The target is NifX, a nitrogenase iron-molybdenum cofactor biosynthesis protein from Methanothermobacter.

Target sequence: MMVIHVIRIAVASDDGRYVNRHFADADAFIVFERIDNEIKFSEIRKLDGGKIEKHDDRWRRVLDLIDDCEIVICRRIGEKPLEEAKRRGVIVFESDDGIAAAILKSLTELNISCRV

Starting nanobody: QVQLQESGGGLVQAGGSLRLSCTTSGFTDNLVVLSWFRQAPGEEREFVGAIDFDGDTIDYADSVKGRFTISRDNAKNTFYLQMNSLKTEDTAVYYCARLDPLGVFNWRIVWGQGTQVTVSS

The predicted pose of the binder on its target:
């Protein structure tokens, strides 16, 4: 079969070494793309330094920033953003490991989802 | 060239024990997480457990907690999966896996060839 699945993985990290940011507090996500057995850096997505929004839950802006990612890896996530991520089909994995270790552990979720 | 080789699989009766090995070659001092996965016939591959470079167990799947233990021997570049209280549901091909660096933020997922574990009732 020659179907190529590009899987996007967003990692909440401000030091490029560890998963160290809570979902709603993250200012940037490092986005990786998995194709077959290779995982490649794609881009860094930053939440705009945007103006104070009147009723905006910051976590909604974070979800919008990475809503094309199949997996999000962050230090912690609150109940409301987790429920919404699940509704959108985004798999959330909590970790405080190094980025490579966290990605490897998340492969369980990718294997379950890849047959879709 | 990094290679992973699993060994120690076999046929065992339910309630029994088995110890699998995963030996790495080529790279011995990279800091990586080594993970055990398994795949039953007709199923997708599932996570079993992981251990970091310094020997701290990172996690186990709920289905194996309390029965399986991961350990390492740095001198032999070998990781072990001790499986106790085996159940027929544990029948699967067991794989080890790691991420090999290709660059700062680029990795290759390296899988072993697998070793068959068959648990008979």
């Amino acid at each position: 079969m020659m179907v190529i699945h590009v899987i996007r993985i967003a990692v909440a990290s401000d030091d490029g070494r560890y998963v160290n940011r809570h979902f709603a507090d993250a200012d940037a996500f490092i986005v990786f793309e998995r194709i077959d057995n290779e995982i490649k850096f794609s881009e860094i997505r930053k939440l705009d330094g945007g103006k104070i929004e009147k009723h905006d839950d910051r976590w909604r802006r974070v979800l919008d920033l990475i809503d094309d990612c199949e997996i999000v890896i962050c230090r912690r996530i609150g109940e409301k953003p987790l429920e919404e991520a699940k509704r959108r089909g985004v798999i959330v994995f909590e970790s405080d490991d190094g980025i490579a270790a966290a990605i490897l552990k998340s492969l369980t979720e990718l294997n379950i989802s890849c047959r879709v | 060239q990094v290679q992973l080789q699993e060994s120690g699989g076999g046929l065992v009766q339910a309630g029994g024990s088995l110890r699998l090995s995963c030996t790495t070659s080529g790279f011995t001092d990279n800091l990586v997480v080594l993970s055990w996965f398994r795949q039953a016939p007709g199923e997708e591959r599932e996570f079993v457990g992981a251990i970091d470079f310094d020997g701290d167990t990172i996690d186990y799947a709920d289905s194996v907690k309390g029965r399986f233990t991961i350990s390492r021997d740095n001198a032999k570049n070998t990781f072990y999966l001790q499986m106790n209280s085996l159940k027929t549901e544990d029948t699967a091909v067991y794989y080890c896996a790691r991420l090999d660096p290709l660059g700062v933020f680029n990795w290759r997922i390296v899988w072993g060839q697998g070793t068959q574990v068959t648990v008979s009732s």

All structures and binding effects described here are computed, not measured.

## Mutant 1

The binder takes Asp59 to Phe in CDR2 and Leu102 to Gly in CDR3. Asp59 grazes target Lys105, and Leu102 rests against target Glu38. Predicted affinity decreases sharply, and no reliable pose emerges. Lost charge or a more flexible CDR3 could be responsible. The starting design remains the incumbent.

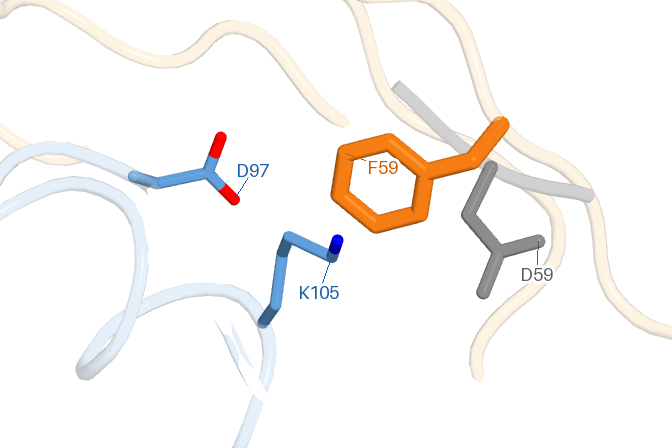
Asp59 to Phe, overlaid on the earlier pose, with the old side chain gray, the new orange, and target Asp97 and Lys105 blue. Only one of the repeated predictions is pictured each time, with dashes for its possible hydrogen bonds; a bond that most other predictions lack is treated as absent in the text.

## Mutant 2

Phe105 to Leu and Ile109 to Ser both alter CDR3. Phe105 sits among target Gly16, Ile30, Phe32 and Phe41, while Ile109 touches target Asn37, Ile39 and Leu107. The mutant is far inferior by the score and cannot be placed confidently. Shrinking both side chains probably removes too much hydrophobic packing.

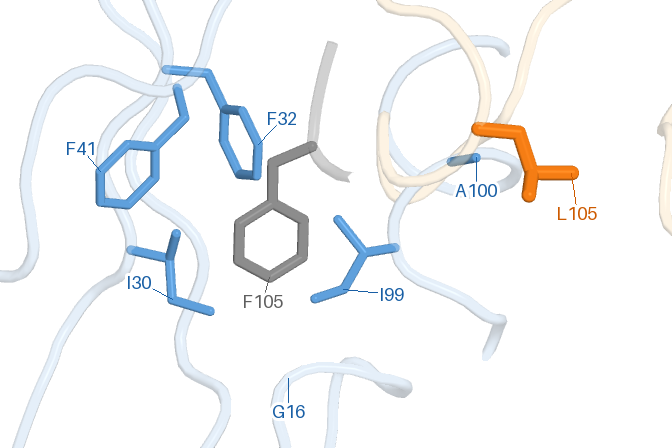
Phe105 to Leu, overlaid on the earlier pose near target Ile30, Phe32 and Phe41.

## Mutant 3

Asn106 to His replaces a CDR3 residue that touches target Lys40 and hydrogen-bonds to the backbone of target Phe41. The modelled interface improves, making this the incumbent. Histidine keeps the Lys40 contact and hydrogen-bonds to target Glu38 instead, which may be a more favorable partner.

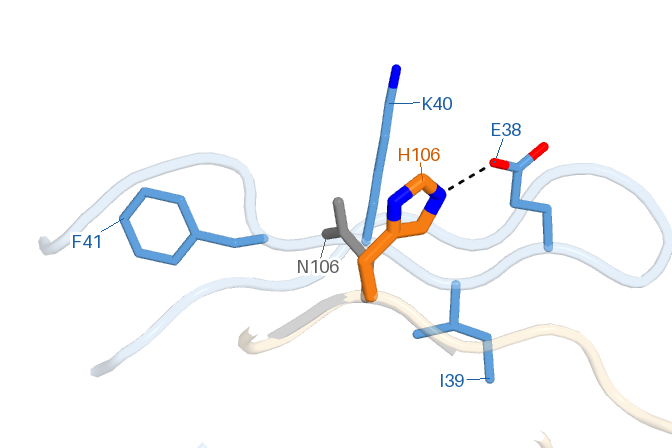
Asn106 to His beside target Glu38, Lys40 and Phe41.

## Mutant 4

Val32 to Asp in CDR1 accompanies Trp107 to Val in CDR3. Val32 has no steady contact, whereas Trp107 lies against target Phe32, Ile39, Ala100 and Ile103. The pair is predicted to destabilize the complex severely, leaving no trustworthy pose. Valine is probably too small for that hydrophobic patch, though Asp32 may contribute.

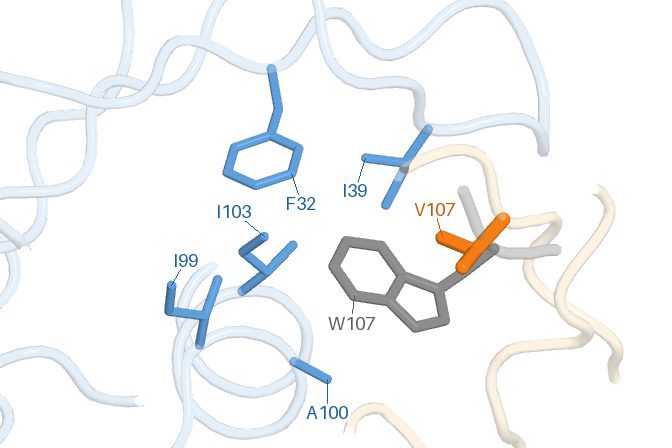
Trp107 to Val among target Phe32, Ile39 and Ile103.

## Mutant 5

Leu31 to Ile in CDR1 and Pro101 to Arg in CDR3 change residues without steady target contacts. Predicted affinity increases, and both are carried forward. Neither new residue engages the target. Elsewhere, binder Phe37, Asp52 and Arg108 gain contacts with target Leu104, Ala101 and Glu38, respectively, while some others lapse. The loops may settle differently, but the contacts offer no direct explanation.

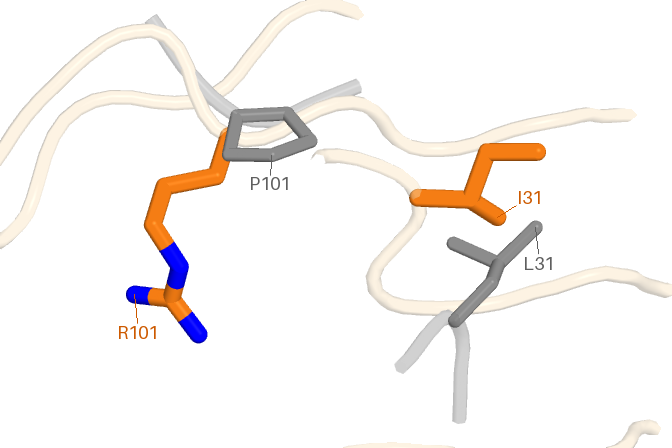
Leu31 to Ile and Pro101 to Arg, with no target residue close enough to draw.

## Mutant 6

Phe105 to Glu puts a charge where the binder's ring meets target Gly16, Ile30, Phe32 and Phe41. The modelled interface deteriorates. Glutamate preserves the backbone hydrogen bond to Phe41 but loses Gly16 and Ile30, and its carboxylate is probably costly to bury among nonpolar groups.

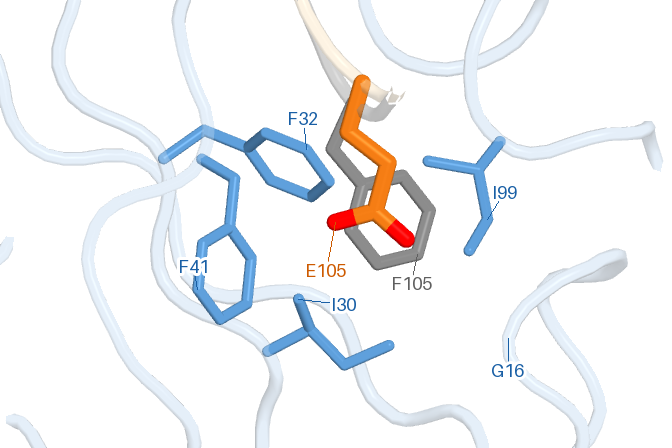
Phe105 to Glu near target Gly16, Ile30, Phe32 and Phe41.

## Mutant 7

CDR3 receives Leu102 to Phe and Trp107 to Lys. Leu102 now only brushes target Glu38, while Trp107 contacts target Phe32, Ile39, Ile99, Ala100 and Ile103. Predicted affinity decreases steeply, and the pose becomes uncertain. Lysine's charge likely suits this patch poorly, although its effect is not isolated.

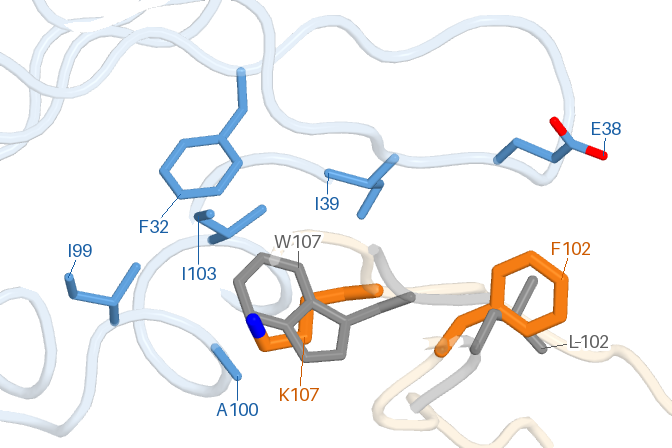
Trp107 to Lys and Leu102 to Phe, with target Phe32, Glu38 and Ile39.

## Mutant 8

Asp54 to Tyr changes a CDR2 residue with no stable contact, and Ile109 to Met changes one touching target Asn37, Ile39 and Leu104. The mutant is inferior by the score. Tyr54 reaches target Arg17 and Tyr18, and Met109 adds target Arg34 and Leu107, but binder Trp107 loses target Ile103. The added contacts may come at the expense of the tryptophan's fit.

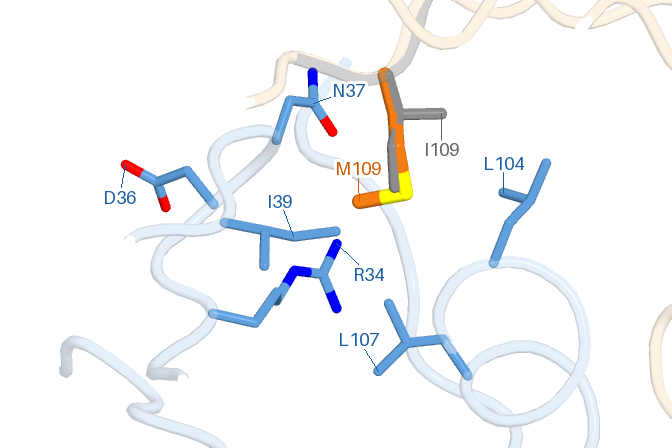
Ile109 to Met near target Arg34, Asn37, Ile39 and Leu107.

## Mutant 9

Asp29 to Glu, at a noncontacting CDR1 position, comes with Phe105 to Tyr, in the pocket of target Gly16, Ile30, Phe32 and Phe41. Predicted affinity is essentially unchanged, so the incumbent stays. Tyrosine retains the packing and adds a hydrogen bond to the Gly16 backbone, suggesting that the ring matters more than the hydroxyl.

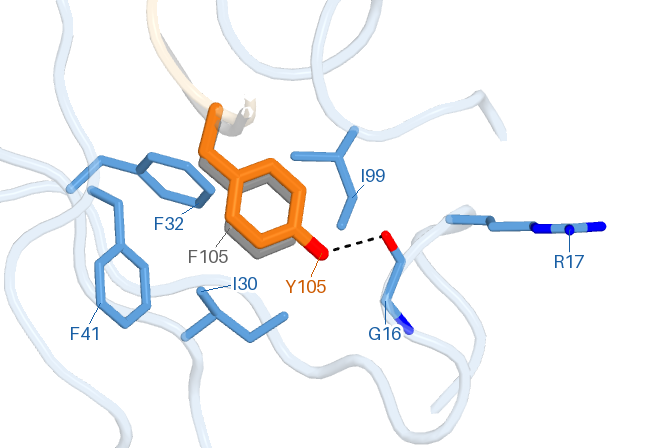
Phe105 to Tyr near target Gly16, Ile30, Phe32 and Phe41.

## Mutant 10

The mutations are Val33 to Ile in CDR1 and Asp54 to Glu in CDR2. Val33 touches Ala101 and Leu104 on a target helix, while Asp54 has no steady partner. Together they are predicted to stabilize the complex, and both join the incumbent. Ile33 also reaches target Ala100, whereas Glu54 stays unengaged. Fuller helix packing is the likelier cause, though unproven.

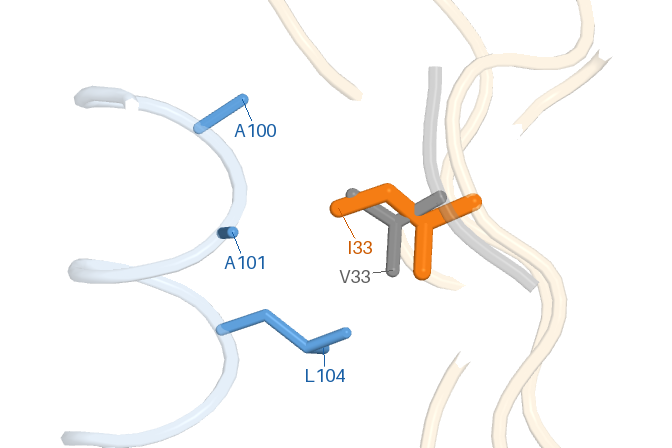
Val33 to Ile against target Ala100, Ala101 and Leu104.

## Mutant 11

Ser35 to Phe in CDR1 is paired with Leu99 to Met in CDR3. Ser35 skims target Leu104, and Leu99 contacts target Ala100. Predicted affinity decreases. Phe35 meets target Leu104, Lys105 and Thr108, and Met99 adds Leu104, but binder Trp107 and Ile109 lose target Ile103 and Leu107, respectively. Extra bulk may lever CDR3 away from the helix.

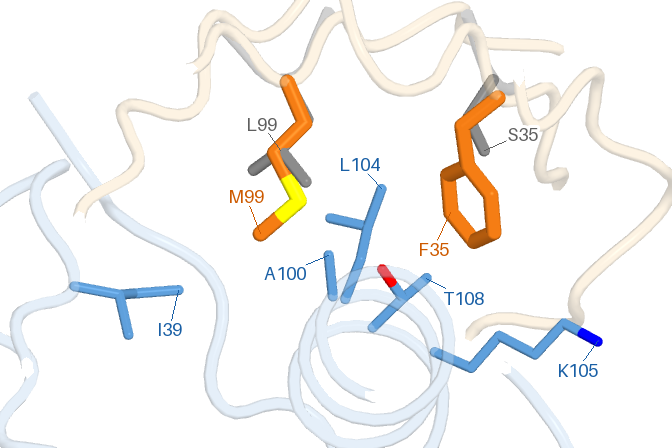
Leu99 to Met and Ser35 to Phe, with target Ala100, Leu104 and Thr108.

## Mutant 12

His106 to Tyr and Trp107 to Ile alter CDR3 neighbors. His106 hydrogen-bonds to target Glu38, and Trp107 covers target Phe32, Ile39, Ala100 and Ile103. The modelled interface deteriorates drastically, with no dependable pose. Hydrophobicity alone may be insufficient at position 107, though Tyr106 could share the blame.

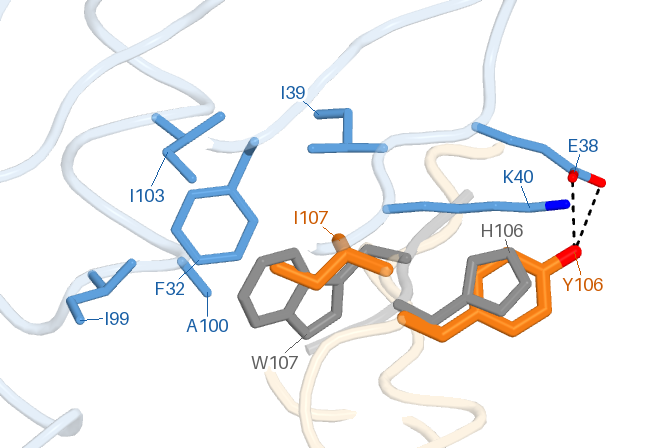
Trp107 to Ile and His106 to Tyr, with target Phe32, Glu38 and Ile103.

## Mutant 13

Arg108 to Tyr replaces a CDR3 residue salt-bridged to target Glu38. By the score, the mutant is about level with the incumbent, which stays. Tyrosine lies against target Asn37 and Glu38, while binder Trp111 loses its hydrogen bond to Asn37. New packing may offset the lost polar interactions.

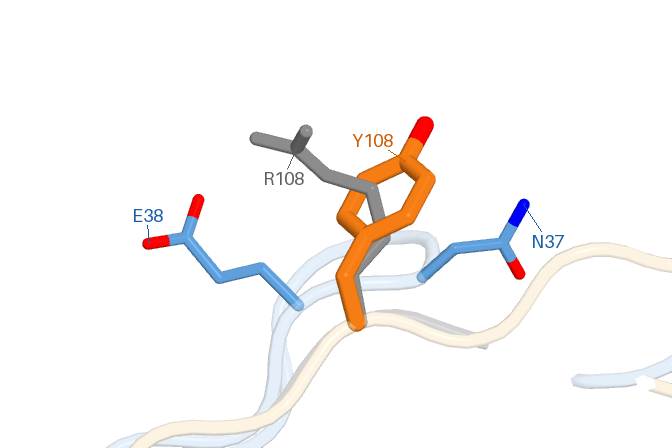
Arg108 to Tyr beside target Asn37 and Glu38.

## Mutant 14

Ile33 to Val shortens the binder side chain touching target Ala100, Ala101 and Leu104, and Phe53 to Leu changes a noncontacting CDR2 residue. The pair is predicted to destabilize the complex. Val33 loses Ala100, and Leu53 gains no partner. This fits a preference for isoleucine at 33, although position 53 could act indirectly.

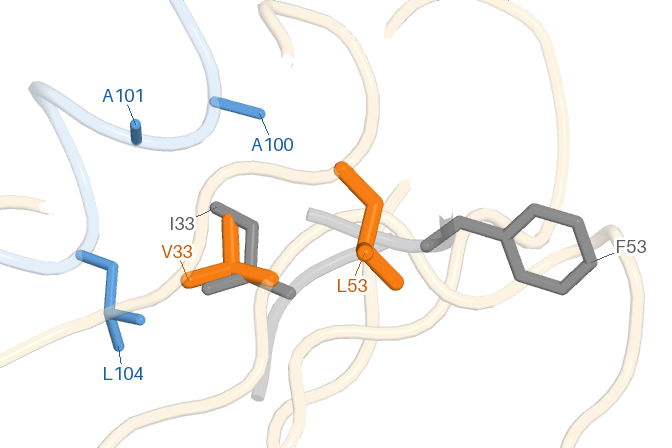
Ile33 to Val and Phe53 to Leu, with target Ala100, Ala101 and Leu104.

## Mutant 15

Trp107 to Arg is the sole mutation, at the binder position facing target Phe32, Ile39, Ala100 and Ile103. Predicted affinity decreases greatly, and no convincing pose remains. Here the loss belongs to position 107 alone. Arginine is large, but presumably cannot replace a broad, uncharged ring.

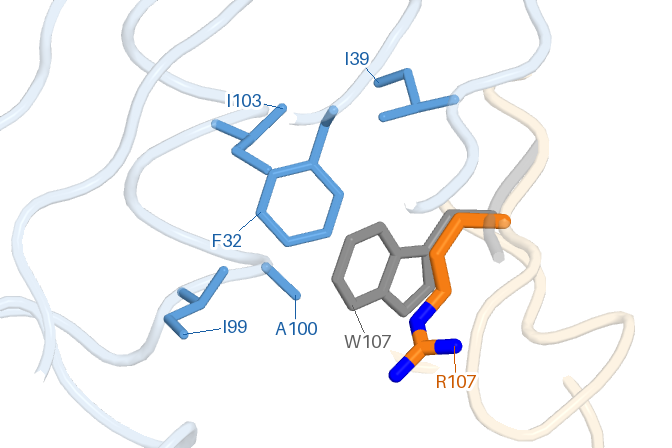
Trp107 to Arg, overlaid on the earlier pose near target Phe32, Ile39 and Ile103.

## Mutant 16

The binder takes Asp59 to Pro and Arg108 to Ser. Asp59 pairs with target Lys105 but lies near like-charged target Asp97, and Arg108 pairs with target Glu38. Predicted affinity holds about steady, and neither mutation is kept. Both new residues make only glancing contact, while binder Asp56 gains a hydrogen bond to target Tyr18. That bond and reduced repulsion may balance the lost salt bridges.

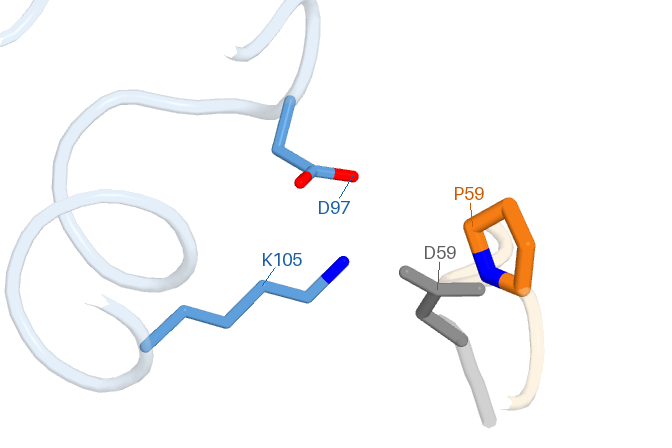
Asp59 to Pro near target Asp97 and Lys105.

## Mutant 17

Asp59 to Glu and Arg108 to Ser change the same binder partners of target Lys105 and Glu38. This mutant is inferior by the score. Glu59 keeps both the Lys105 bridge and the proximity to target Asp97, while binder Ile109 loses target Ile39 and Leu107. Alongside Ser108, glutamate thus fares worse than proline, perhaps because repulsion persists and packing loosens.

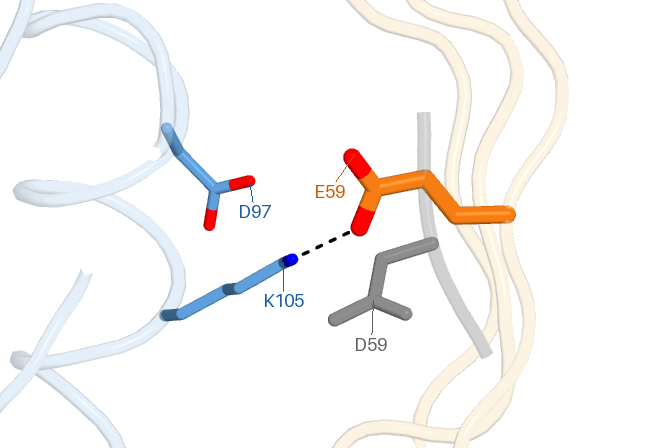
Asp59 to Glu near target Asp97 and Lys105.

## Mutant 18

His106 to Leu and Arg108 to Tyr replace the binder residues that form a hydrogen bond and a salt bridge, respectively, with target Glu38. The modelled interface deteriorates. Both replacements touch Glu38 without polar bonds to it. Since Tyr108 alone is roughly neutral, Leu106 is implicated, probably through the lost hydrogen bond.

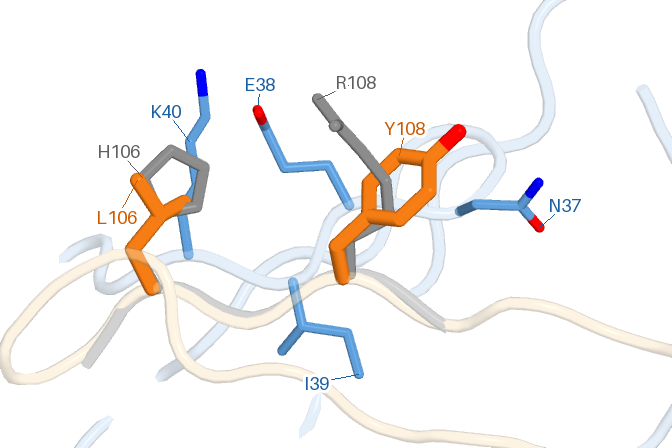
His106 to Leu and Arg108 to Tyr, with target Asn37, Glu38 and Lys40.

## The best design and what NifX favors

Mutant 10 is the best overall, far superior to the start by the score. It carries Leu31 to Ile, Val33 to Ile, Asp54 to Glu, Pro101 to Arg and Asn106 to His.

Final sequence: QVQLQESGGGLVQAGGSLRLSCTTSGFTDNIVILSWFRQAPGEEREFVGAIDFEGDTIDYADSVKGRFTISRDNAKNTFYLQMNSLKTEDTAVYYCARLDRLGVFHWRIVWGQGTQVTVSS

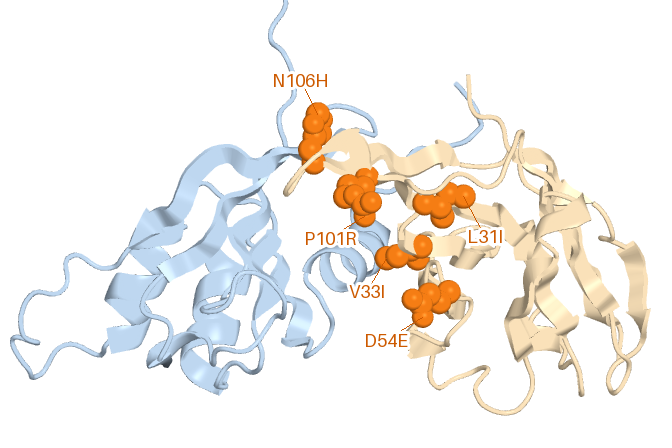
The final complex, with the target pale blue, the binder pale orange and side chains changed from the start as orange spheres.

The predictions favor a CDR3 whose backbone at positions 105, 107 and 109 hydrogen-bonds to target Phe41, Ile39 and Asn37. Binder position 107 calls for tryptophan over target Phe32, Ile39, Ala100 and Ile103, since every mutant replacing it loses a reliable pose. Binder position 105 suits phenylalanine or tyrosine, and 109 does best with isoleucine, though its alternatives appear only in paired mutations. Histidine is favored at 106, where it bonds to target Glu38, while 108 is more permissive.

Against the target helix, the predictions favor modest aliphatic packing, as from binder Ile33 and Leu99, with position 35 kept small. They disfavor charge at 105 or 107, smaller replacements for the tryptophan, and added bulk that gains contacts while loosening the hydrophobic core of the interface.